# Nanobody design review: RPABC1

The target is DNA-directed RNA polymerases I, II, and III subunit RPABC1, from Bilateria.

Target sequence: MDDEAETYKLWRIRKTVLQMCHDRGYLVSQDELDQSLEQFKGVFGDKPSEGKPARSQLIVMVAHNDDPTDTLIVQFPDNPKIGVDPIKGFFKKMQGDAKNARIPHSILVVQIGLTPAARELIGELQNKKFSFEVFLESELLINITEHHLVPKHVILTPEEKQELLNR

Starting nanobody, numbered sequentially along the chain: QVQLQESGGGLVQAGGSLRLSCAASGYTGSPVLNGWYRQAPGKEREFVAAINRADKTAYADSVKGRFTISRDNAKNTVYLQMNSLKPEDTAVYYCAALYVRGDWGWYWGQGTQVTVSS

Predicted complex (target, then binder):
């Protein structure tokens, strides 16, 4: 996938994530919700093959409008397939230094998926105080078809999506 | 690295007022959230007030109507105006900031003592 197509894909995925956070009641600024592709390029770059951006730079962290202690982090791991050690590291940081300053919710946006051991670990970490959600990048691209008047020409058939990815 | 420093604590009689300040230095990008927490002897640290990037605020029920959080972005400083103080407000007050870049997570000040005499 060339840098132009990859940049477009990363922008769309991040935009979908921000909208999802907003729909769940988290505070997302209007500038973040309305970020254009050109603005995304200005902040993150347009050369993902050169690490501009690296996926890890796309991180989102937001606090709920009604409860600022209800925080959500969205991470974009650089490794295409995620093993046990990164999951342990994420969970340790989510626990925080004090009981009342933890990060209770995490979303991972993964390229290929999880190892079987990592999937099992995530299942074990789910509880009333912490949640992990995992999305494939492909799952988040599909959600762009639910948008308003303008994005219909960004709604892709499977064939059109494959052509964009092959660019 | 971000450093947070509280000031403005002290001894005050019940019904009085204090204004706490939290100055940020080092990397001072826009945090997701600024907040105040407090810890009384023998108790867990508890939420007091928070302000987000859009200046929306939230308060613990025990301080609503008496405490006001505000921010001065030009000075990288967050304030807690505490009015109508009660002896049960006695605690060490900590400012906190939630950052998303660099070493993401919560950053804490060292705390400032507030003592309310009856």
């Amino acid at each position: 996938m060339d840098d132009e197509a990859e940049t477009y894909k990363l922008w769309r995925i991040r935009k979908t994530v921000l909208q999802m956070c907003h729909d769940r009641g988290y505070l997302v600024s209007q500038d973040e919700l309305d970020q254009s592709l050109e603005q995304f390029k200005g902040v993150f770059g347009d050369k993902p093959s050169e690490g501009k951006p690296a996926r890890s730079q796309l991180i989102v962290m937001v606090a709920h409008n009604d409860d600022p202690t209800d925080t959500l982090i969205v991470q974009f791991p650089d490794n295409p397939k995620i093993g046990v050690d990164p999951i342990k590291g994420f969970f340790k940081k989510m626990q925080g230094d004090a009981k009342n300053a933890r990060i209770p919710h995490s979303i991972l946006v993964v390229q290929i998926g999880l190892t079987p051991a990592a999937r099992e670990l995530i299942g074990e970490l789910q509880n009333k105080k912490f949640s992990f959600e995992v999305f494939l990048e492909s799952e988040l691209l599909i959600n762009i078809t639910e948008h308003h008047l303008v994005p219909k020409h960004v709604i892709l058939t499977p064939e059109e999506k494959q052509e964009l990815l092959n660019r | 690295q971000v450093q947070l420093q509280e000031s403005g604590g002290g001894l005050v009689q019940a019904g009085g007022s204090l204004r706490l300040s939290c100055a940020a230095s080092g990397y001072t990008g826009s945090p997701v959230l600024n907040g105040w927490y407090r810890q009384a002897p023998g108790k867990e640290r508890e939420f007091v007030a928070a302000i987000n990037r859009a200046d929306k605020t939230a308060y613990a029920d025990s301080v609503k109507g008496r405490f006001t959080i505000s921010r001065d972005n030009a000075k990288n400083t967050v304030y807690l105006q505490m009015n109508s103080l009660k002896p049960e407000d006695t605690a060490v007050y900590y400012c906190a900031a939630l950052y998303v870049r660099g070493d993401w997570g919560w950053y804490w000040g060292q705390g400032t003592q507030v003592t309310v005499s009856s």

All structures and outcomes here are model predictions, and none has been checked by experiment.

## 1. Asn52His

After Asn52His, the binder is predicted to hold the target more loosely than the parent, which here is the starting nanobody. In the parent, Asn52 in CDR2 rests against the target's loop residue Leu27. Histidine replaces a small amide with a bulkier ring, but the variant has no reliable placement on the target, so its contacts cannot explain the loss. The parent stays.

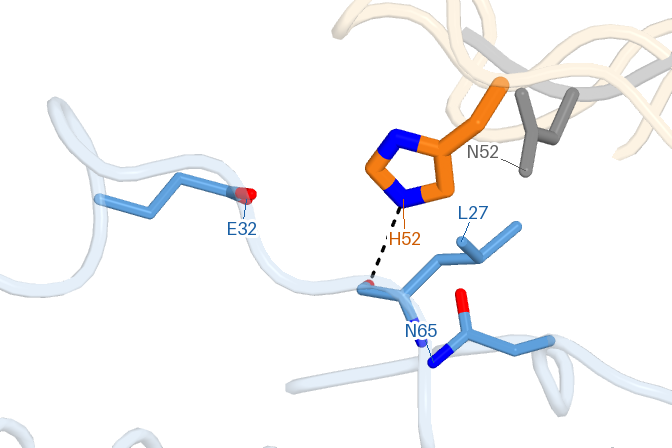
Asn52His near target Leu27, Glu32 and Asn65, with the old side chain in gray, the new one in orange and target residues in blue. Each close-up shows one of several predicted models, with close polar atoms joined by dashes; the text follows the consensus of the predictions, so the two can differ.

## 2. Asn52Leu + Trp104Glu

The predicted outcome for Asn52Leu + Trp104Glu, relative to the parent, is a loss. Trp104 in CDR3 lies against target Ile59, Met61, Ile73, Lys93 and Ile103, and forms a backbone hydrogen bond with Lys93. Putting a charged glutamate into this largely hydrophobic patch is a likely cause. However, the residue beside target Leu27 changes too, and the model cannot settle on a binding mode, so neither substitution can be singled out. Both are dropped.

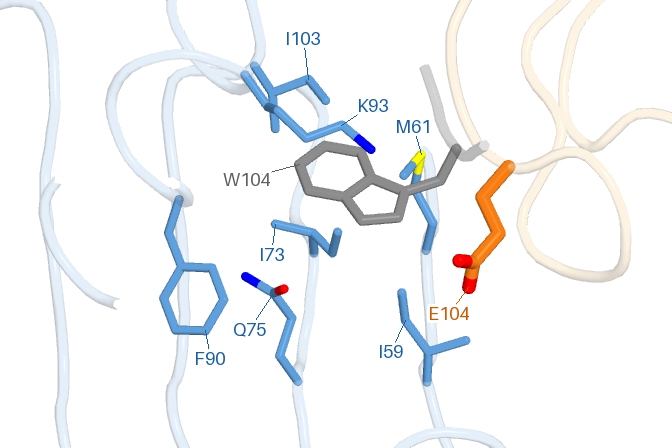
Trp104Glu, laid onto the parent's pose, among target Ile59, Met61, Ile73, Gln75, Phe90, Lys93 and Ile103.

## 3. Val32Ile

Given Val32Ile, the model expects essentially unaltered binding. Val32 in CDR1 touches Met61 on a target strand, and the slightly longer isoleucine also reaches neighboring Val62. Framework Arg45 gains a hydrogen bond to the backbone of target Lys99. The site appears to tolerate an extra carbon on a beta-branched side chain without benefiting from it, and valine stays.

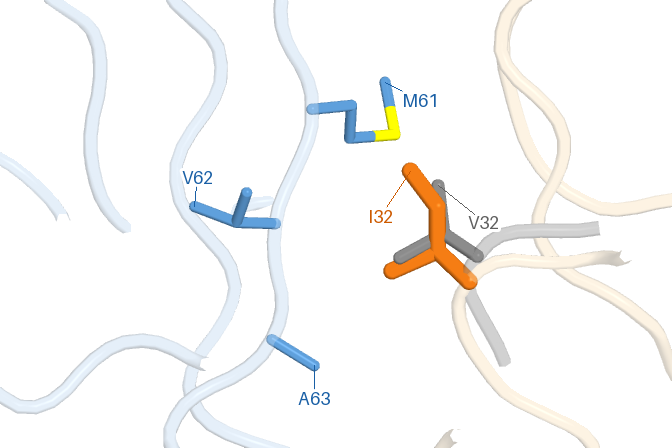
Val32Ile beside target Met61, Val62 and Ala63.

## 4. Leu33Ser + Leu98Phe

The predicted effect of Leu33Ser + Leu98Phe on binding is unfavorable. In the parent, CDR1 Leu33 covers target Ala63 and Pro68, while CDR3 Leu98 meets target Met61. The variant's position on the target is uncertain. Serine may give up useful nonpolar surface, or phenylalanine may crowd the methionine, but the pair does not distinguish these possibilities. Both leucines remain.

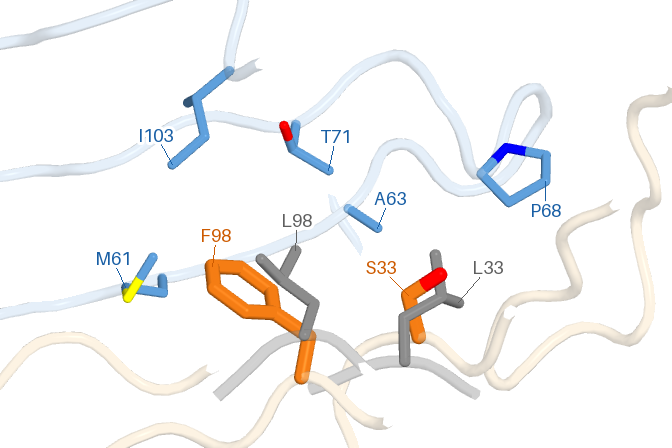
Leu98Phe and Leu33Ser with target Met61, Ala63, Pro68, Thr71 and Ile103.

## 5. Asn52Pro

With Asn52Pro, the modelled grip on the target is looser than the parent's. No dependable complex emerges to show what becomes of the contact with target Leu27. Proline removes the side-chain amide and the backbone NH and restricts the chain, any of which could disturb CDR2. It is not carried forward.

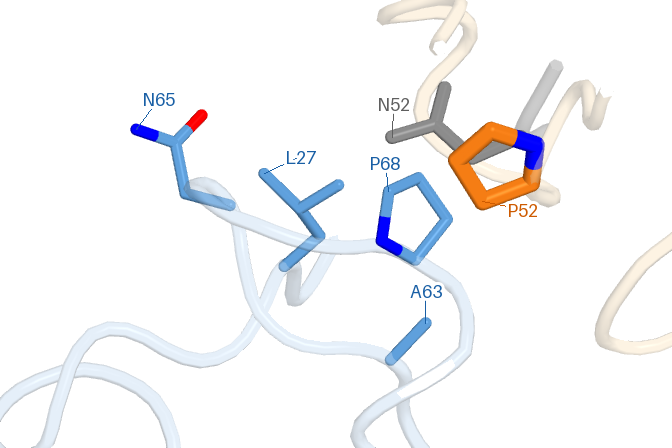
Asn52Pro near target Leu27, Ala63, Asn65 and Pro68.

## 6. Asn52His + Tyr99Asp

For Asn52His + Tyr99Asp, the computed result is a gain over the parent. Where Asn52 reached only target Leu27, His52 also lies against Ala63, His64 and Pro68 and hydrogen-bonds to the His64 backbone. An imidazole suits this loop by offering both a flat face and polar nitrogens. Binder Trp104 adds contact with target Gln75, while Phe47 loses target Pro68 and Val100 loses target Ile59.

Histidine alone was predicted to weaken binding in variant 1, so Asp99 makes the difference in this background. Yet this CDR3 residue only grazes target Met61, and Tyr99 had no consistent contact. Its effect may be indirect, perhaps through loop shape. The pair becomes the new parent.

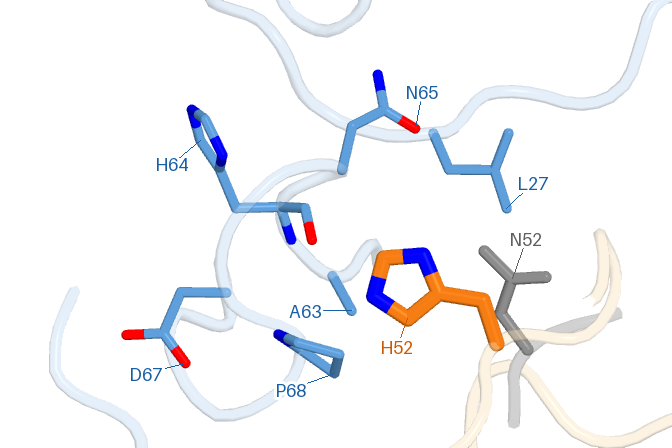
Asn52His with target Leu27, Ala63, His64, Asn65, Asp67 and Pro68.

## 7. Ala54Met + Asp103Glu

Given Ala54Met + Asp103Glu, the model expects improved binding. In CDR2, methionine extends the alanine's contact with target Leu27 to Val28 and Ser29. In CDR3, glutamate keeps the salt bridge to Lys93 on the target helix, and its longer chain also lies along that lysine. Within the framework, Tyr37 gains contact with target Ala101, and Trp108 loses a hydrogen bond to the backbone of target Lys99. Either longer side chain could account for the benefit, and both pass into the new parent.

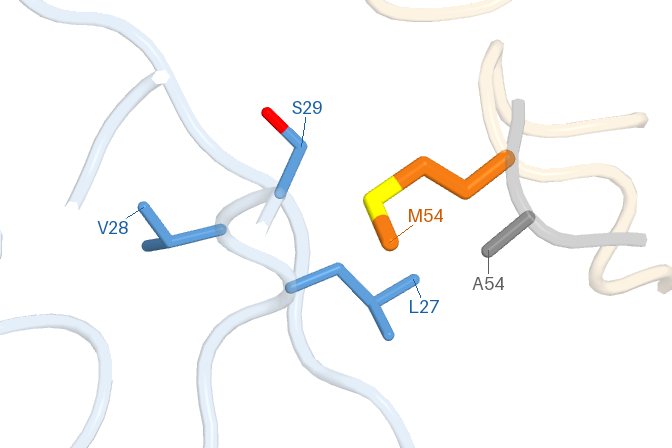
Ala54Met alongside target Leu27, Val28 and Ser29.

## 8. Val32Leu + Leu33Thr

Val32Leu + Leu33Thr has a strongly unfavorable predicted effect on binding. The parent's Val32 sits against target Met61 and Val62, and its Leu33 against target Pro68. The variant cannot be placed with confidence. Leucine branches farther from the backbone than valine and may fit the strand poorly, while threonine brings a hydroxyl to a nonpolar contact. Either could be responsible, and neither is kept.

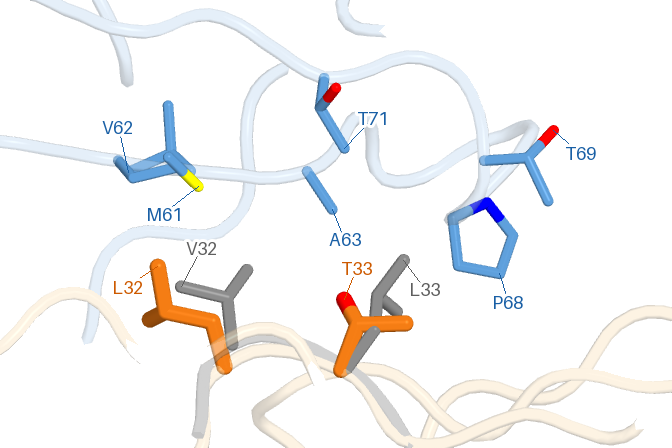
Val32Leu and Leu33Thr, laid onto the parent's pose, with target Met61, Val62, Ala63, Pro68, Thr69 and Thr71.

## 9. Leu33Val

After Leu33Val, the binder is predicted to hold on far more tightly than the parent. Valine keeps the contact with target Pro68, and the changes appear around it. Binder Val32 now reaches target Ala63, and His52 meets target Asn65 and hydrogen-bonds to its backbone. Binder Arg53 gives up its salt bridge with target Glu32, and Met54 leaves target Val28 and Ser29.

A shorter hydrophobic side chain plausibly lets CDR1 and CDR2 settle closer to the target's strand and loop. Serine and threonine are also small, but they are polar and appeared only alongside other substitutions. This variant becomes the parent.

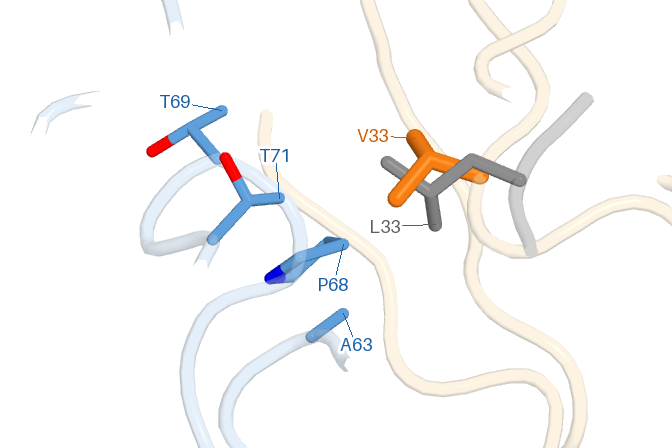
Leu33Val near target Ala63, Pro68, Thr69 and Thr71.

## 10. Val32Phe + His52Asp

Measured against the parent's prediction, Val32Phe + His52Asp is a large computed loss. Val32 spans target Met61, Val62 and Ala63, while His52 touches target Leu27, Ala63, Asn65 and Pro68 and bonds to the Asn65 backbone. No credible arrangement is found for the variant. Phenylalanine may be too large for the strand, and aspartate brings negative charge toward a target loop that already carries Asp66 and Asp67. Their effects cannot be separated, and the parent stands.

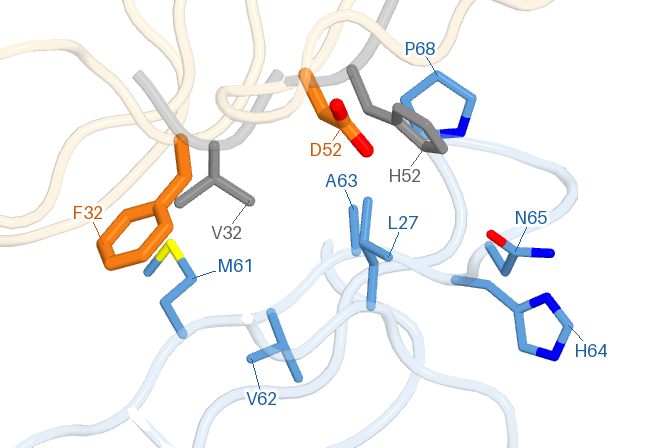
His52Asp and Val32Phe with target Leu27, Met61, Val62, Ala63, His64, Asn65 and Pro68.

## 11. Ala58Gln + Asp99Tyr

Given Ala58Gln + Asp99Tyr, the model expects greatly diminished binding. In CDR2, glutamine keeps the alanine's contact with target Pro68 and adds Thr69. Tyr99, like the aspartate, only brushes target Met61. Binder His52 gains a hydrogen bond to the target's His64 backbone but loses Leu27, and Glu103 loses its salt bridge with target Lys93.

The result recalls variant 1, which also paired His52 with Tyr99, although the bulkier residue at 58 may contribute. Neither substitution is retained.

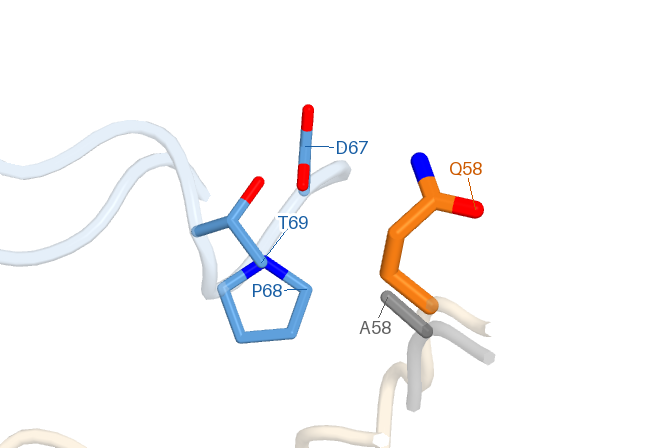
Ala58Gln beside target Asp67, Pro68 and Thr69.

## 12. His52Val

The modelled effect of His52Val on binding is strongly unfavorable, and the complex becomes too uncertain to read. Valine cannot supply a side-chain hydrogen bond to the backbone of target Asn65, and it is probably too short to span target Leu27, Ala63 and Pro68 as the ring does. This single substitution shows how much the parent depends on His52, which stays.

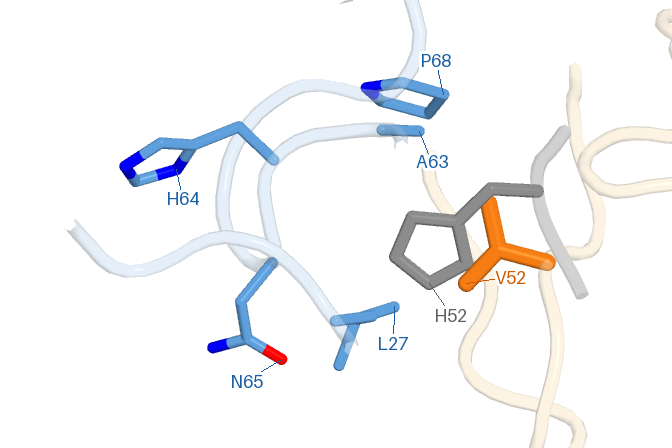
His52Val with target Leu27, Ala63, His64, Asn65 and Pro68.

## 13. Ile51Leu

With Ile51Leu, the predicted hold on the target is looser than the parent's. Ile51 in CDR2 has only marginal contact with target Pro68, and leucine makes no consistent contact. Binder Val32 loses target Ala63, His52 loses its bond to the target's Asn65 backbone, and Lys56 leaves target Asp66.

Binder Arg45 gains contact with target Lys99, including a hydrogen bond to its backbone, and Arg53 recovers its salt bridge with target Glu32, but these do not compensate. Isoleucine may help by positioning CDR2, and it is kept.

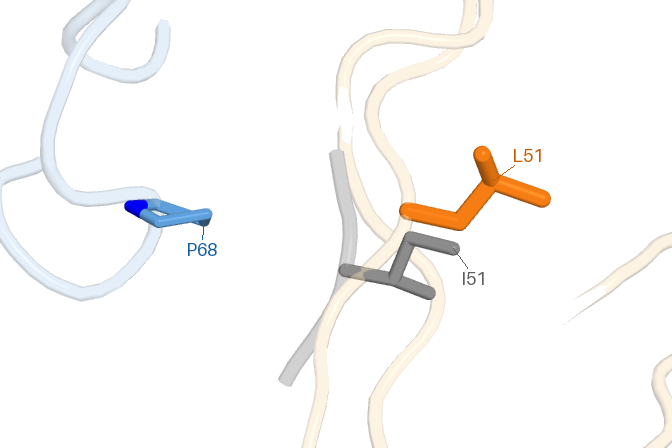
Ile51Leu near target Pro68.

## 14. Met54Ala + Val100Pro

The predicted outcome for Met54Ala + Val100Pro is a gain over the parent. Alanine keeps the contact with target Leu27, which is all that remained to Met54. In CDR3, Val100 touched target Ile59 and Met61, whereas proline touches only Met61. Binder Glu103 also loses its salt bridge with target Lys93.

These contacts do not explain the improvement. Proline might stiffen CDR3 in a useful shape, or alanine might shed a flexible side chain that was doing little. Both enter the new parent.

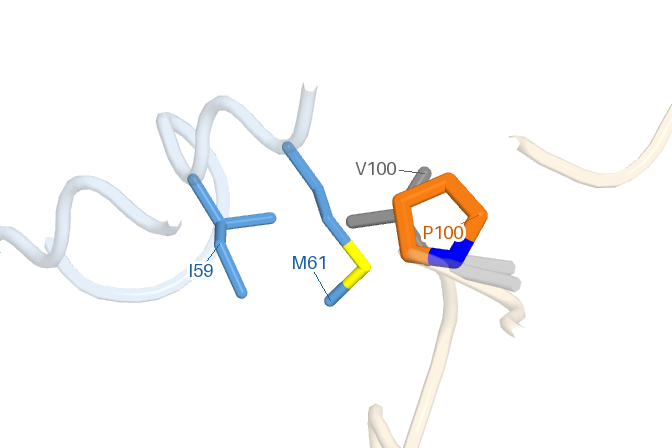
Val100Pro beside target Ile59 and Met61.

## 15. Lys56Arg

Given Lys56Arg, the model expects diminished binding. In CDR2, arginine retains the lysine's contact with target Asp66 and adds a salt bridge to it. Binder Arg45 hydrogen-bonds to the backbone of target Ala98, and Trp108 meets target Lys99 and bonds to its backbone.

However, binder Tyr37 loses contact with target Asn100, and Trp104 loses its backbone hydrogen bond with target Lys93. The new charge pair may come at the cost of shifting the whole binder. Lysine stays.

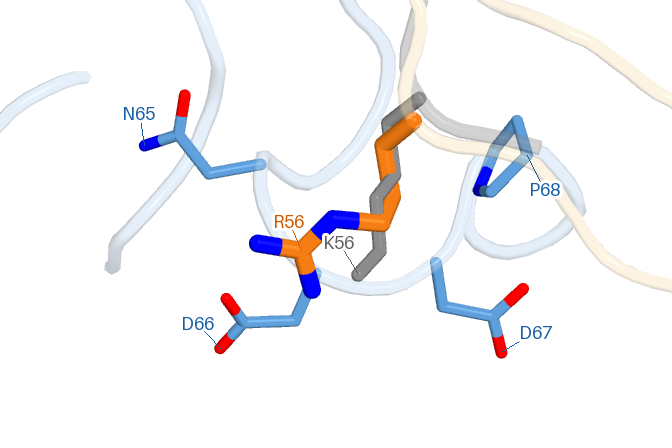
Lys56Arg with target Asn65, Asp66, Asp67 and Pro68.

## 16. Thr57Trp

Thr57Trp has a strongly unfavorable predicted effect on binding. Both side chains at this CDR2 position merely skim target Pro68, so the large ring adds little interface. Binder Trp108 gains contact with target Lys99 and a hydrogen bond to its backbone, but Tyr37 loses target Asn100, Lys56 loses target Asp66, and Trp104 loses target Met61. Such scattered changes suggest that the bulk disturbs how the binder sits. Threonine is kept.

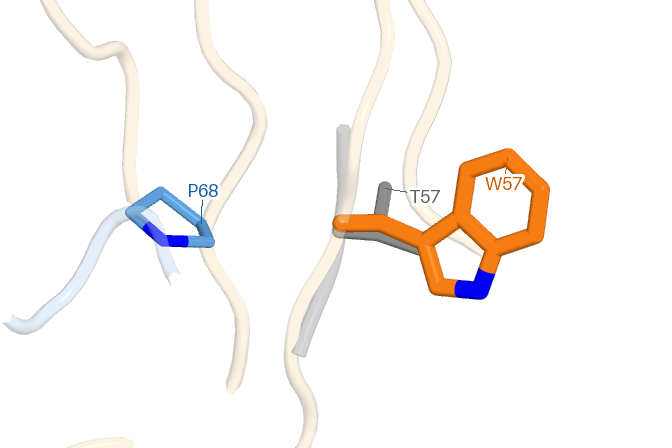
Thr57Trp near target Pro68.

## The final design

The best design is variant 14, which carries Leu33Val + Asn52His + Tyr99Asp + Val100Pro + Asp103Glu, with position 54 back to alanine. It has a confidently modelled interface and is predicted to bind far better than the starting nanobody.

Final sequence: QVQLQESGGGLVQAGGSLRLSCAASGYTGSPVVNGWYRQAPGKEREFVAAIHRADKTAYADSVKGRFTISRDNAKNTVYLQMNSLKPEDTAVYYCAALDPRGEWGWYWGQGTQVTVSS

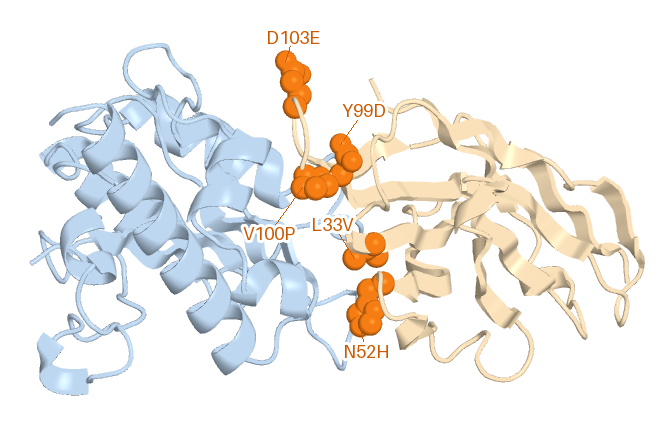
The whole final complex, with the target in pale blue, the binder in pale orange and side chains that differ from the start as orange spheres.

## What this target wants from a binder

Around the target's Met61 strand and Pro68 loop, the predictions favor compact hydrophobic side chains: valine or isoleucine at binder position 32 and valine at 33, with Ala50 and Ala58 also resting on Pro68. They favor histidine at 52, touching target Leu27 and hydrogen-bonding to the Asn65 backbone, when it is accompanied by Asp99.

In the favored model, CDR3 covers the hydrophobic patch. Leu98 and Pro100 meet target Met61, and Trp104 spans target Ile59, Met61, Ile73 and Ile103 while hydrogen-bonding with Gln75 and Lys93. Binder Tyr37, Trp106 and Trp108 supply aromatic contacts at target Ala101. These roles rest mainly on the modelled structure, since none of these positions was changed alone.

The predictions disfavor valine or proline at 52, leucine at 51, arginine at 56 and tryptophan at 57. Polar residues at 33, leucine or phenylalanine at 32, and glutamate at 104 are suspect, though each was tried only in a pair. Extra salt bridges are a poor guide here, as the predictions repeatedly favor designs without them and appear to reward a close fit against the target's strand and loop.